Interviewer: The target is a DUF2442 domain-containing protein from Sulfobacillus: MHPPTRRIQRVFPIYPTYLLLEFDTGEYRIADFSAEVERGGKLFEPLKQWAFFRQVQVDEDQISIVWPNGLDVDPGVLYVESKPITIRQLMES

The starting binder is a nanobody, numbered sequentially: EVQLVESGGGLVQPGGSLRLSCAASDYTFSIYFFGWYRQAPGKGREFVAAISRRGQPEYADSVKGRFTISRDNSKNTVYLQMNSLRAEDTAVYYCAAVEYLDDPEWYWGQGTQVTVSS

Computed backbone of the complex, before any changes:
Amino acid sequence: MHPPTRRIQRVFPIYPTYLLLEFDTGEYRIADFSAEVERGGKLFEPLKQWAFFRQVQVDEDQISIVWPNGLDVDPGVLYVESKPITIRQLMES
Amino acid sequence: EVQLVESGGGLVQPGGSLRLSCAASDYTFSIYFFGWYRQAPGKGREFVAAISRRGQPEYADSVKGRFTISRDNSKNTVYLQMNSLRAEDTAVYYCAAVEYLDDPEWYWGQGTQVTVSS
């Protein structure tokens, strides 16, 4: 038995380095990339620029995200490191 | 820039029902999260209900089981069905919207008055 796959329906970049993740289950989560942008290697450096950061897309398998330079995120890390956010919080953020 | 227009408010007896509507003027209605807020005289604005882009609702504890938020993307309209109304529900009800496609921005309607009185 293996855990159910969580599919990402849509990703919304939020200035400067946050992502709102919409899952096919109806769950919403916020991912914060500020630490990775500061301490990440060469692949993370372009994320400092909003014009590049906002080009994030859900990958072809809909299990994680990818940027145009080929940077992708481990789907388990993405889920565990992100934080849940309620619909009320989205209306009030 | 979306414009929001509330309607359906009025005077109703305790235990009665009202249905509020919030008509949105934006062709991209499906990108918005919507909410209903209310403000009674002398009080701050209070959360009532919200609905996600995908139609999932959230309610304040004070209205759970009595109020239902819904959306109809074909009519660009959000609804608040209010049942078992109480005097404490008397307020101006505001529709709110936010979208996250670019820098998030919040939009508000002008409000519609709901008065629950015998």
């Amino acid at each position: 038995m293996h855990p159910p796959t969580r599919r990402i329906q849509r990703v919304f970049p939020i200035y400067p380095t946050y992502l709102l993740l919409e899952f096919d289950t109806g769950e919403y989560r916020i991912a914060d990339f500020s630490a990775e942008v500061e301490r990440g290697g060469k692949l993370f450096e372009p994320l400092k620029q909003w014009a590049f950061f906002r080009q994030v897309q859900v990958d072809e398998d809909q299990i994680s995200i990818v940027w145009p330079n080929g940077l992708d995120v481990d789907p388990g890390v993405l889920y565990v490191e992100s934080k849940p956010i309620t619909i009320r919080q989205l209306m009030e953020s | 820039e979306v414009q929001l227009v509330e309607s359906g408010g009025g005077l109703v007896q305790p235990g009665g029902s009202l249905r509020l509507s919030c008509a949105a003027s934006d062709y991209t209605f499906s990108i918005y999260f919507f909410g209903w807020y209310r403000q009674a005289p002398g009080k701050g604005r209070e959360f009532v209900a919200a609905i996600s882009r995908r139609g999932q609702p959230e309610y304040a504890d004070s209205v759970k089981g009595r109020f239902t938020i819904s959306r109809d993307n074909s009519k660009n309209t959000v609804y608040l069905q209010m049942n078992s109304l109480r005097a404490e529900d008397t307020a101006v009800y505001y529709c709110a919207a936010v979208e996250y496609l670019d820098d998030p921005e919040w939009y508000w309607g002008q409000g519609t008055q709901v008065t629950v009185s015998s």

Designer: All structures and binding effects here are computed estimates that only experiments could confirm.

Interviewer: Does F33→Y with Y100→T improve binding, or is it a liability?

Designer: It's predicted to be a serious liability. The binder's F33, in CDR1, rests against the target's Y28 and L90, while its Y100, in CDR3, covers the target's hydrophobic F12, I14, L20 and L90. Threonine probably cannot span that patch, but the mutant has no reliable docked structure, so neither substitution can be singled out.

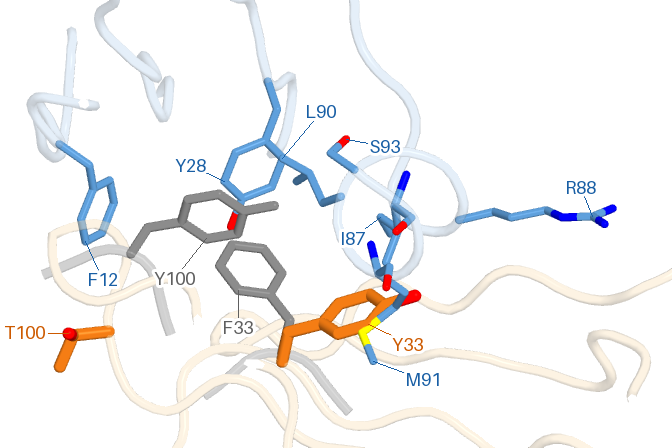
F33→Y and Y100→T overlaid on the earlier pose near target F12, Y28 and L90, with old side chains gray, new ones orange and target residues blue. In every panel, a dashed line is a polar contact in that particular model; the text goes by what most predictions agree on, which may be fewer bonds.

Interviewer: Hypothetically, would F34→Y and S52→V make binding worse or better?

Designer: Much worse, by prediction. The binder's F34 only grazes target M91, and its S52, in CDR2, nestles against target Y28 and I87. Branched valine might crowd that spot, though the model cannot place this mutant with any certainty.

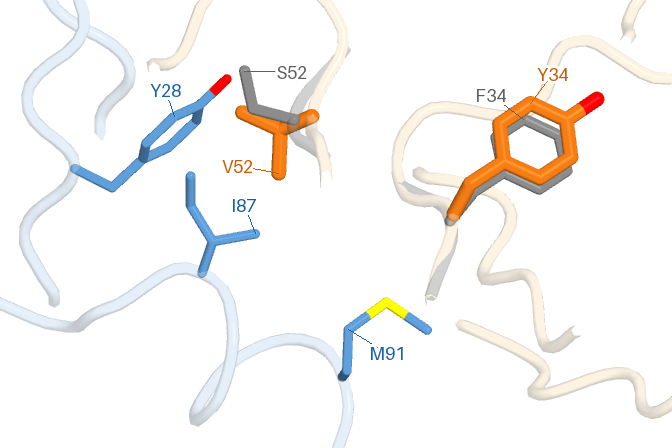
S52→V and F34→Y overlaid on the earlier pose, with target Y28, I87 and M91.

Interviewer: If F34→L and A50→S were made, would binding suffer?

Designer: Yes, predicted binding suffers badly, and again no dependable complex emerges. The binder's A50, in CDR2, touches target I87, a nonpolar neighbor that may not suit a hydroxyl. Shrinking the binder's F34 could also disturb its own fold.

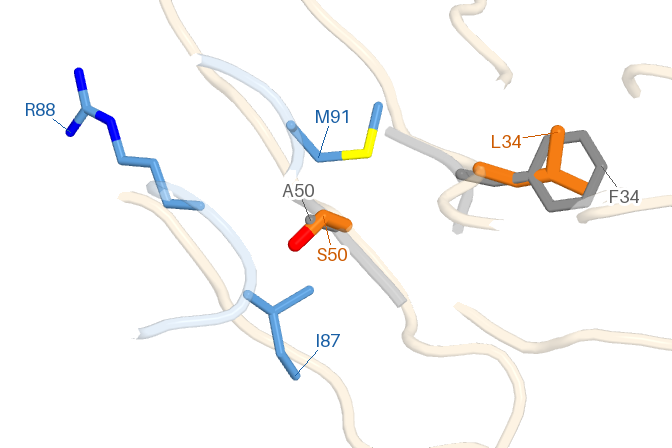
A50→S and F34→L overlaid on the earlier pose, with target I87, R88 and M91.

Interviewer: Is the CDR2 mutant with R53→F and R54→K an upgrade or a downgrade?

Designer: A large predicted downgrade. The binder's R53 lies against target F12 and forms a salt bridge with E22, despite the like-charged R10 nearby. Phenylalanine makes no lasting contact. The binder's R54 touches target E22 and D24 and hydrogen-bonds to Q9 and the D24 backbone, whereas lysine keeps only the E22 contact. The binder's Y100 also loses target L20 and L90.

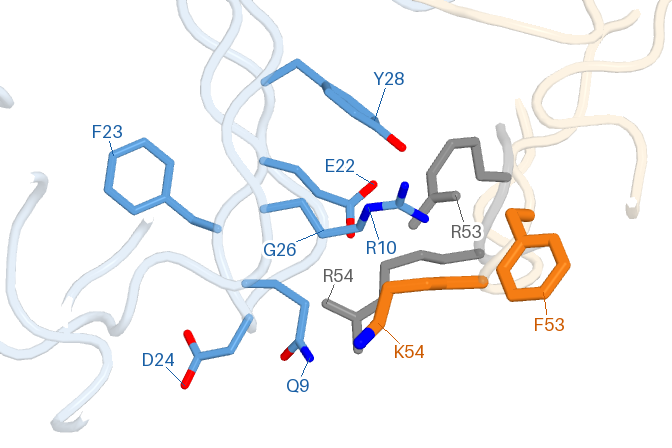
R54→K and R53→F beside target Q9, R10, E22 and D24.

Interviewer: Does the nanobody bind better with R53→G, Q56→P and L101→F?

Designer: No, it's predicted to be far worse. Glycine gives up the salt bridge to target E22, proline leaves target G26, and phenylalanine at 101 meets target P13 instead of F12. The binder's framework Y37 also loses its hydrogen bond to target E92. Glycine and proline both alter backbone flexibility, so CDR2's shape may matter too.

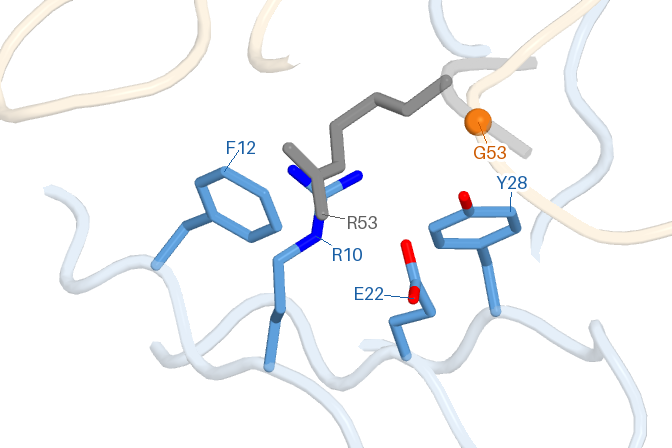
R53→G with target R10, F12, E22 and Y28.

Interviewer: Do R54→Q and V98→A improve binding, or are they a liability?

Designer: A major liability in the prediction. Glutamine keeps the hydrogen bond to target Q9 but exchanges E22 and D24 for G26. Alanine, in CDR3, still reaches target M91, though with less nonpolar surface. The binder's R53 also slips off target F12, so the cost may be spread across the interface.

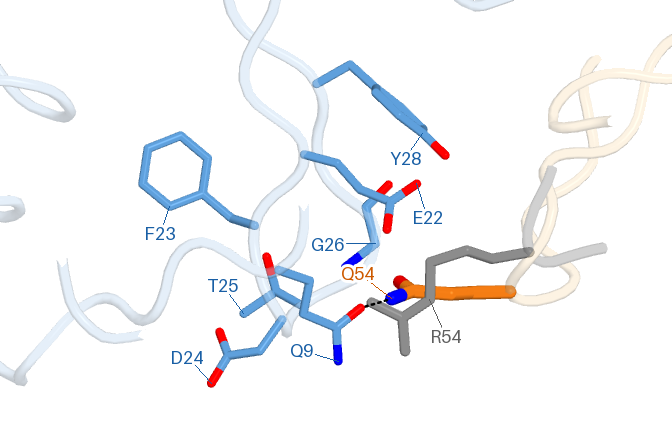
R54→Q with target Q9, E22, D24 and G26.

Interviewer: Would S52→N and Y100→F make this binder worse or better?

Designer: Far worse, as modelled. Asparagine still touches target Y28 and I87. Phenylalanine covers the same hydrophobic patch as tyrosine, but has no hydroxyl to bond with the target's L90 backbone. The binder's R54 also loses contact with target E22. These modest changes don't readily explain so large a drop.

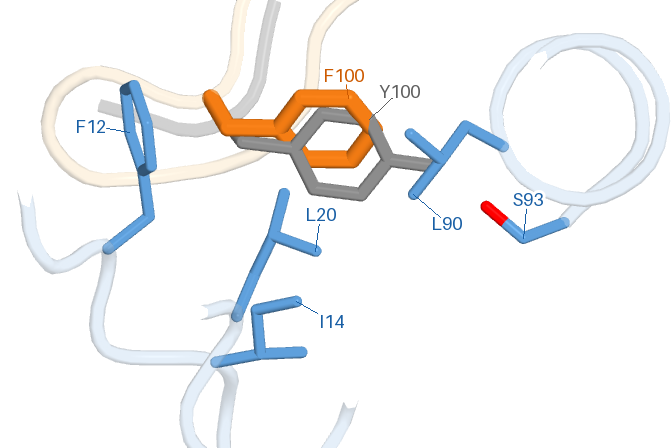
Y100→F with target F12, I14, L20 and L90.

Interviewer: With R54→M and W106→Y, would binding suffer?

Designer: No, predicted binding actually improves, and this mutant becomes the working design. Methionine gives up arginine's hydrogen bonds but stays against target E22 and D24, which lysine and glutamine did not fully manage. Fit may therefore count for more than charge there. In CDR3, tyrosine still lies on target M91, and its hydrogen bond goes to the backbone of S93 rather than M91. Either substitution could supply the gain.

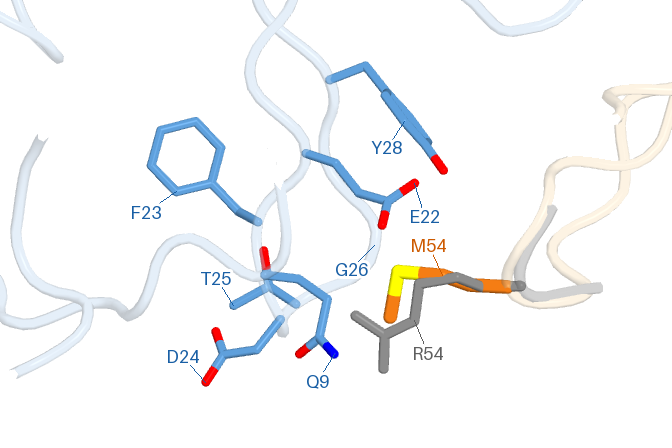
R54→M with target Q9, E22, D24 and G26.

Interviewer: Is adding Q56→S and V98→M an upgrade or a downgrade?

Designer: Neither; it's a predicted sideways move, and isn't kept. Serine only brushes target G26, where glutamine made firmer contact. Methionine preserves valine's nonpolar contact with target M91, while the binder's Y106 loses its bond to target S93. Both positions seem to have some latitude, unless opposing effects cancel.

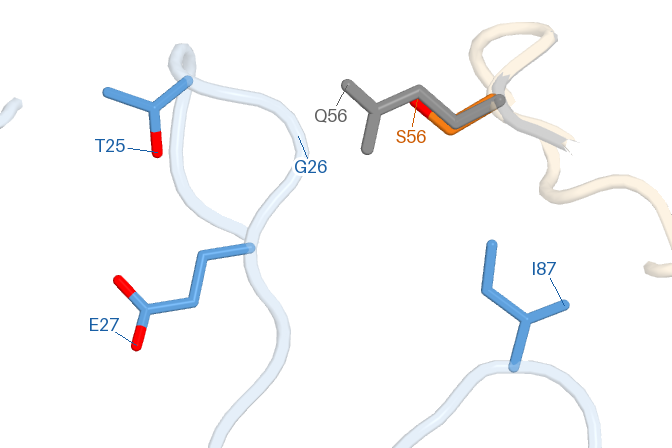
Q56→S with target T25, G26, E27 and I87.

Interviewer: Does it bind better with S52→F and P104→H?

Designer: No, the computed binding is much worse. Phenylalanine adds target T86 to serine's neighbors, but the binder shifts, its F33 leaving target Y28 and its Y37 leaving target E92. The ring may be too bulky for that site. Neither proline nor histidine at 104 holds a contact, though the swap could reshape CDR3.

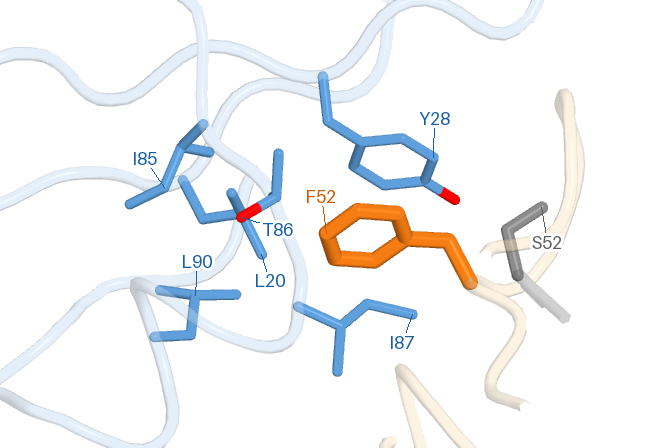
S52→F with target Y28, T86, I87 and L90.

Interviewer: Is the combination of F34→L, D103→S and Y106→F an improvement or a liability?

Designer: A heavy predicted liability. Serine drops aspartate's hydrogen bond to the target's Y15 backbone. Phenylalanine stays on target M91 but cannot bond to S93, and leucine loses the faint M91 contact. The binder's S52 and R53 also part from target I87 and F12, respectively. F34→L has now appeared in two poor mutants, which is suggestive without isolating it.

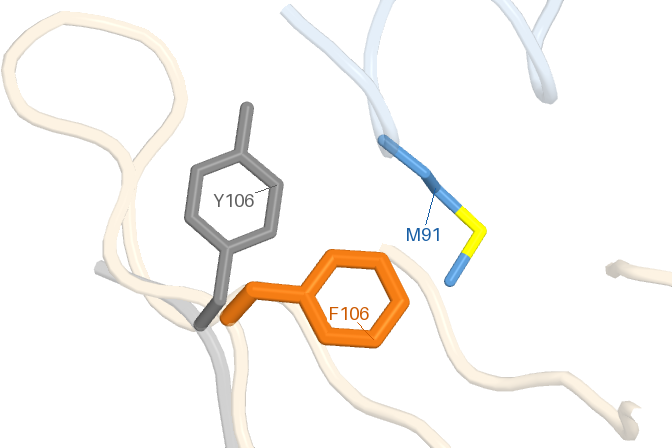
Y106→F beside target M91, with the old binder overlaid on the new pose.

Interviewer: Hypothetically, would D102→F and D103→Q make binding worse or better?

Designer: Neither better nor worse by prediction, so the working design stays. The binder's D102 touches target W50 and forms a salt bridge with the target's own R54. Phenylalanine instead lies against both, plus P13, and its backbone bonds to that of target Y15. That may offset the lost charge pairing. Glutamine at 103 loses the Y15 bond, which therefore looks dispensable.

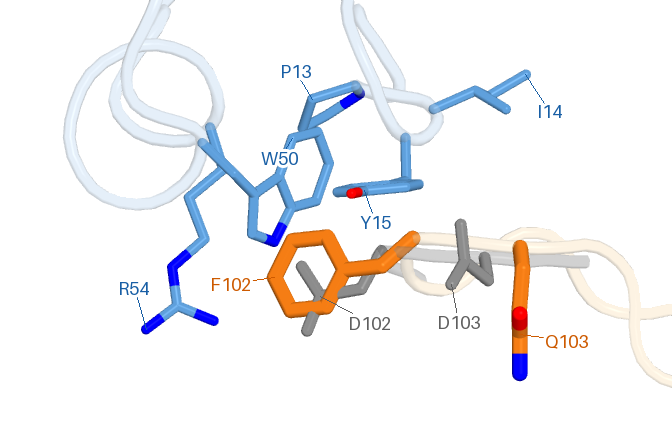
D102→F and D103→Q with target P13, Y15, W50 and R54.

Interviewer: If G35→D, S52→A and Y100→T were made, would binding suffer?

Designer: Yes, severely, according to the model, which finds no trustworthy binding arrangement. Aspartate puts a charge where the binder's G35, in CDR1, skims nonpolar target M91. Alanine removes the hydroxyl at 52, and threonine again takes the ring away from the target's hydrophobic patch. Any of these could contribute.

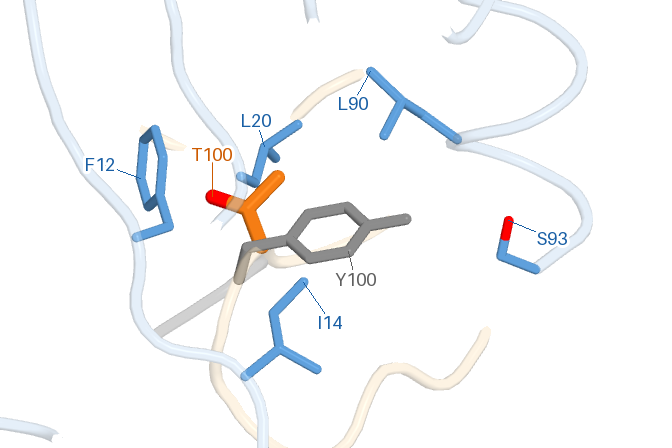
Y100→T overlaid on the earlier pose, with target F12, I14, L20 and L90.

Interviewer: For binding, is S52→M with Q56→R an upgrade or a downgrade?

Designer: A steep downgrade, as computed. Methionine retains target Y28 and I87, while arginine leaves G26 and hardly reaches I87. Elsewhere, the binder's R53 loses target F12 and its Y100 loses target L90. A longer side chain at 52 may displace these contacts, although size cannot be the whole story, since the mutant with alanine also fares badly.

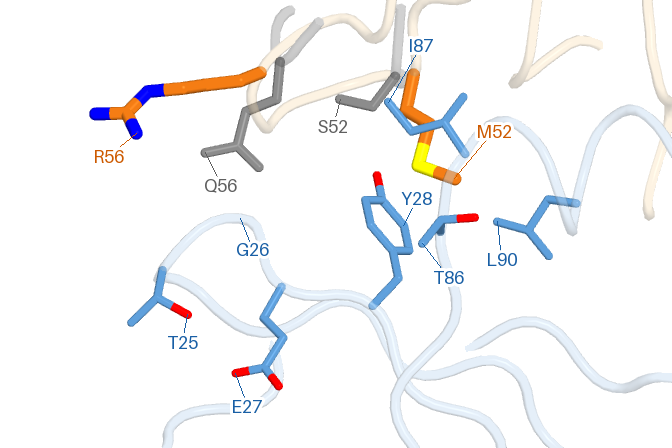
S52→M and Q56→R with target G26, Y28 and I87.

Interviewer: Is binding better with F33→Y, R53→T and V98→T?

Designer: No, it's expected to be far worse, and the docking is too uncertain to interpret. Threonine at 53 cannot form arginine's salt bridge with target E22. The other substitutions bring hydroxyls toward target L90 and M91, where they may lack hydrogen-bond partners.

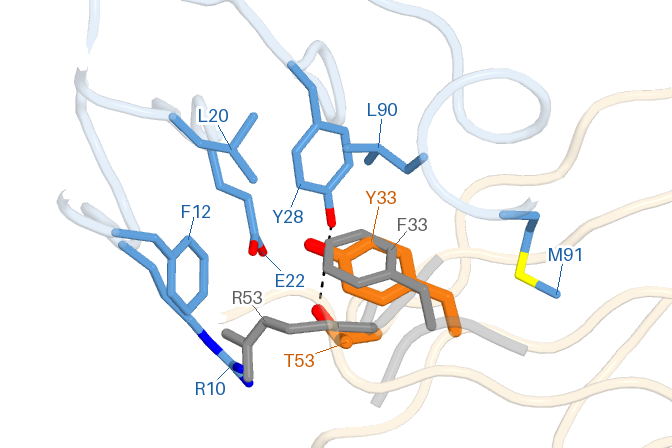
F33→Y and R53→T with target E22, Y28, L90 and M91.

Interviewer: Do E58→A, D103→R and Y106→E improve binding, or are they a liability?

Designer: They're a large predicted liability, leaving no credible model of the complex. The binder's E58, in CDR2, hydrogen-bonds to the backbone of target I87 and R88, which alanine's side chain cannot do. Position 103 reverses its charge, and glutamate at 106 might be repelled by target E92.

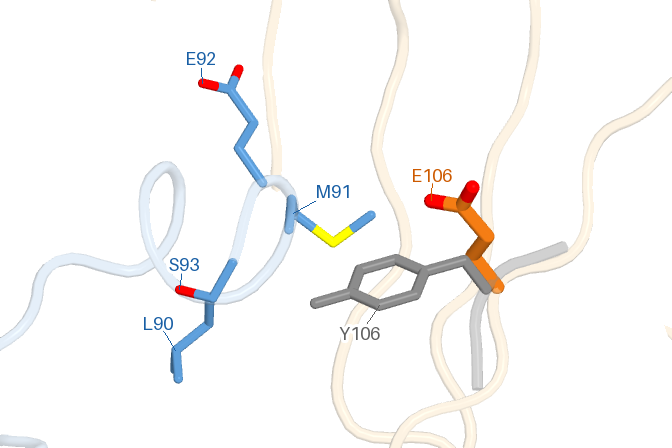
Y106→E overlaid on the earlier pose, with target L90, M91, E92 and S93.

Interviewer: Would E58→S with D103→S make binding worse or better?

Designer: Much worse in the prediction. Serine at 58 touches target I87 and R88 but loses the backbone hydrogen bonds, and the binder's Y37 moves from target E92 to the M91 backbone. Serine at 103 loses target Y15. Since that bond was also lost in a neutral mutant, position 58 is the likelier cause.

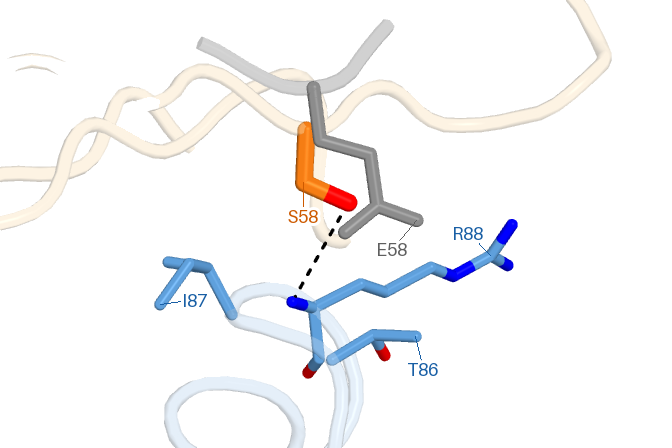
E58→S with target T86, I87 and R88.

Interviewer: If Y100→F, D103→A and Y106→T were made, would binding suffer?

Designer: No, it's predicted to improve, making this the new working design. Phenylalanine still covers target F12, I14, L20 and L90. Alanine just brushes target I14, threonine just brushes M91, and the binder's P104 now settles against target S93. All the replaced side chains lose their hydrogen bonds to the target's backbone, so the contacts don't clearly explain the gain. Y100→F being acceptable here does cast suspicion on its earlier partner, S52→N.

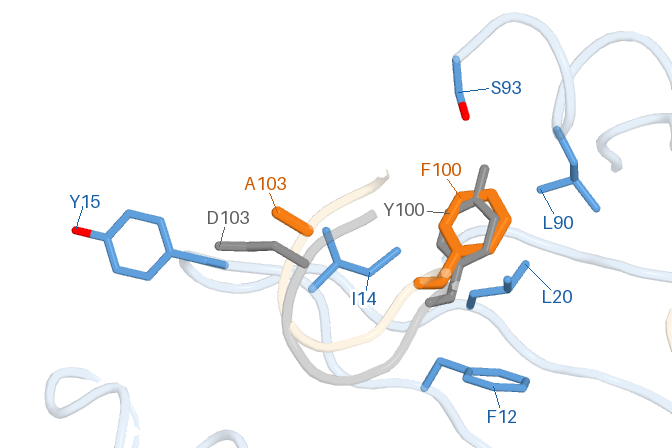
Y100→F and D103→A with target F12, I14, Y15, L20 and L90.

Interviewer: Is G35→M with P104→H an upgrade or a downgrade?

Designer: A sharp predicted downgrade, with no convincing placement on the target. Methionine adds bulk near target M91, where glycine may leave little room. Histidine replaces the rigid proline that now rests on target S93. Either could be responsible.

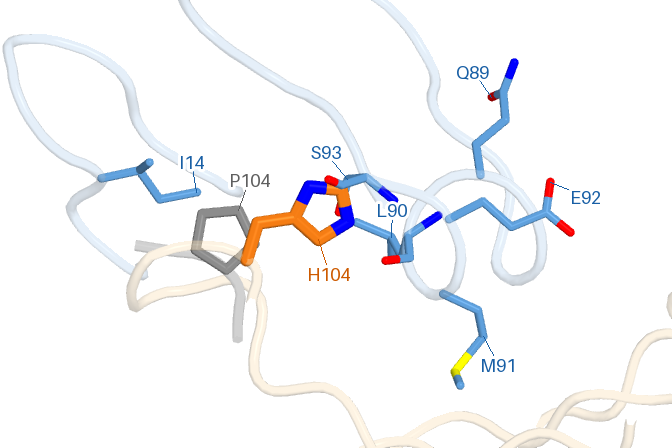
P104→H overlaid on the earlier pose, with target I14, M91, E92 and S93.

Interviewer: Which design comes out best overall?

Designer: The one carrying R54→M, Y100→F, D103→A and W106→T, the last by way of tyrosine. It has a confidently modelled interface and better predicted binding than the start.

Its sequence is: EVQLVESGGGLVQPGGSLRLSCAASDYTFSIYFFGWYRQAPGKGREFVAAISRMGQPEYADSVKGRFTISRDNSKNTVYLQMNSLRAEDTAVYYCAAVEFLDAPETYWGQGTQVTVSS

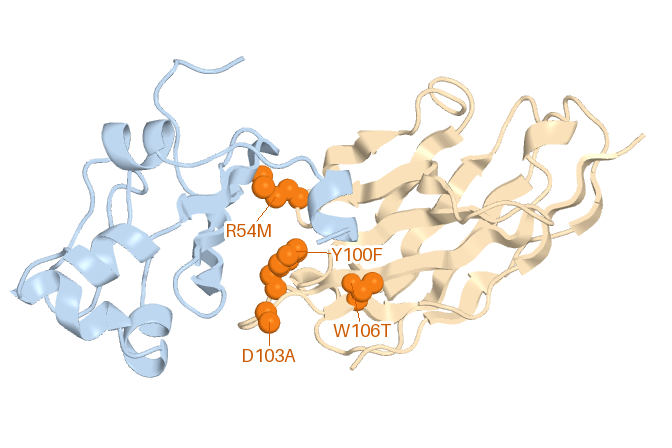
The final complex, with the target pale blue, the binder pale orange and side chains that differ from the start as orange spheres.

Interviewer: What does this target want from a binder?

Designer: The predictions favor nonpolar coverage of its strands and neighboring helix. That means an aromatic ring at binder position 100 over target F12, I14, L20 and L90, phenylalanine at 33 against target Y28 and L90, and valine or methionine at 98 beside target M91.

Around these, they favor keeping the binder's R53 paired with target E22, its E58 bonded to the target's I87 and R88 backbone, and its Y37 bonded to target E92. Serine is preferred at binder position 52, and methionine suits 54, against target E22 and D24. Binder positions 56, 102, 103 and 106 accept some variation, and the best design has small side chains at the last two.

The predictions discourage threonine at 100, extra hydroxyls at 33 and 50, and replacing the binder's F34, G35, S52, R53, E58 or P104. Because every mutant combines substitutions, these preferences remain inferences about each position.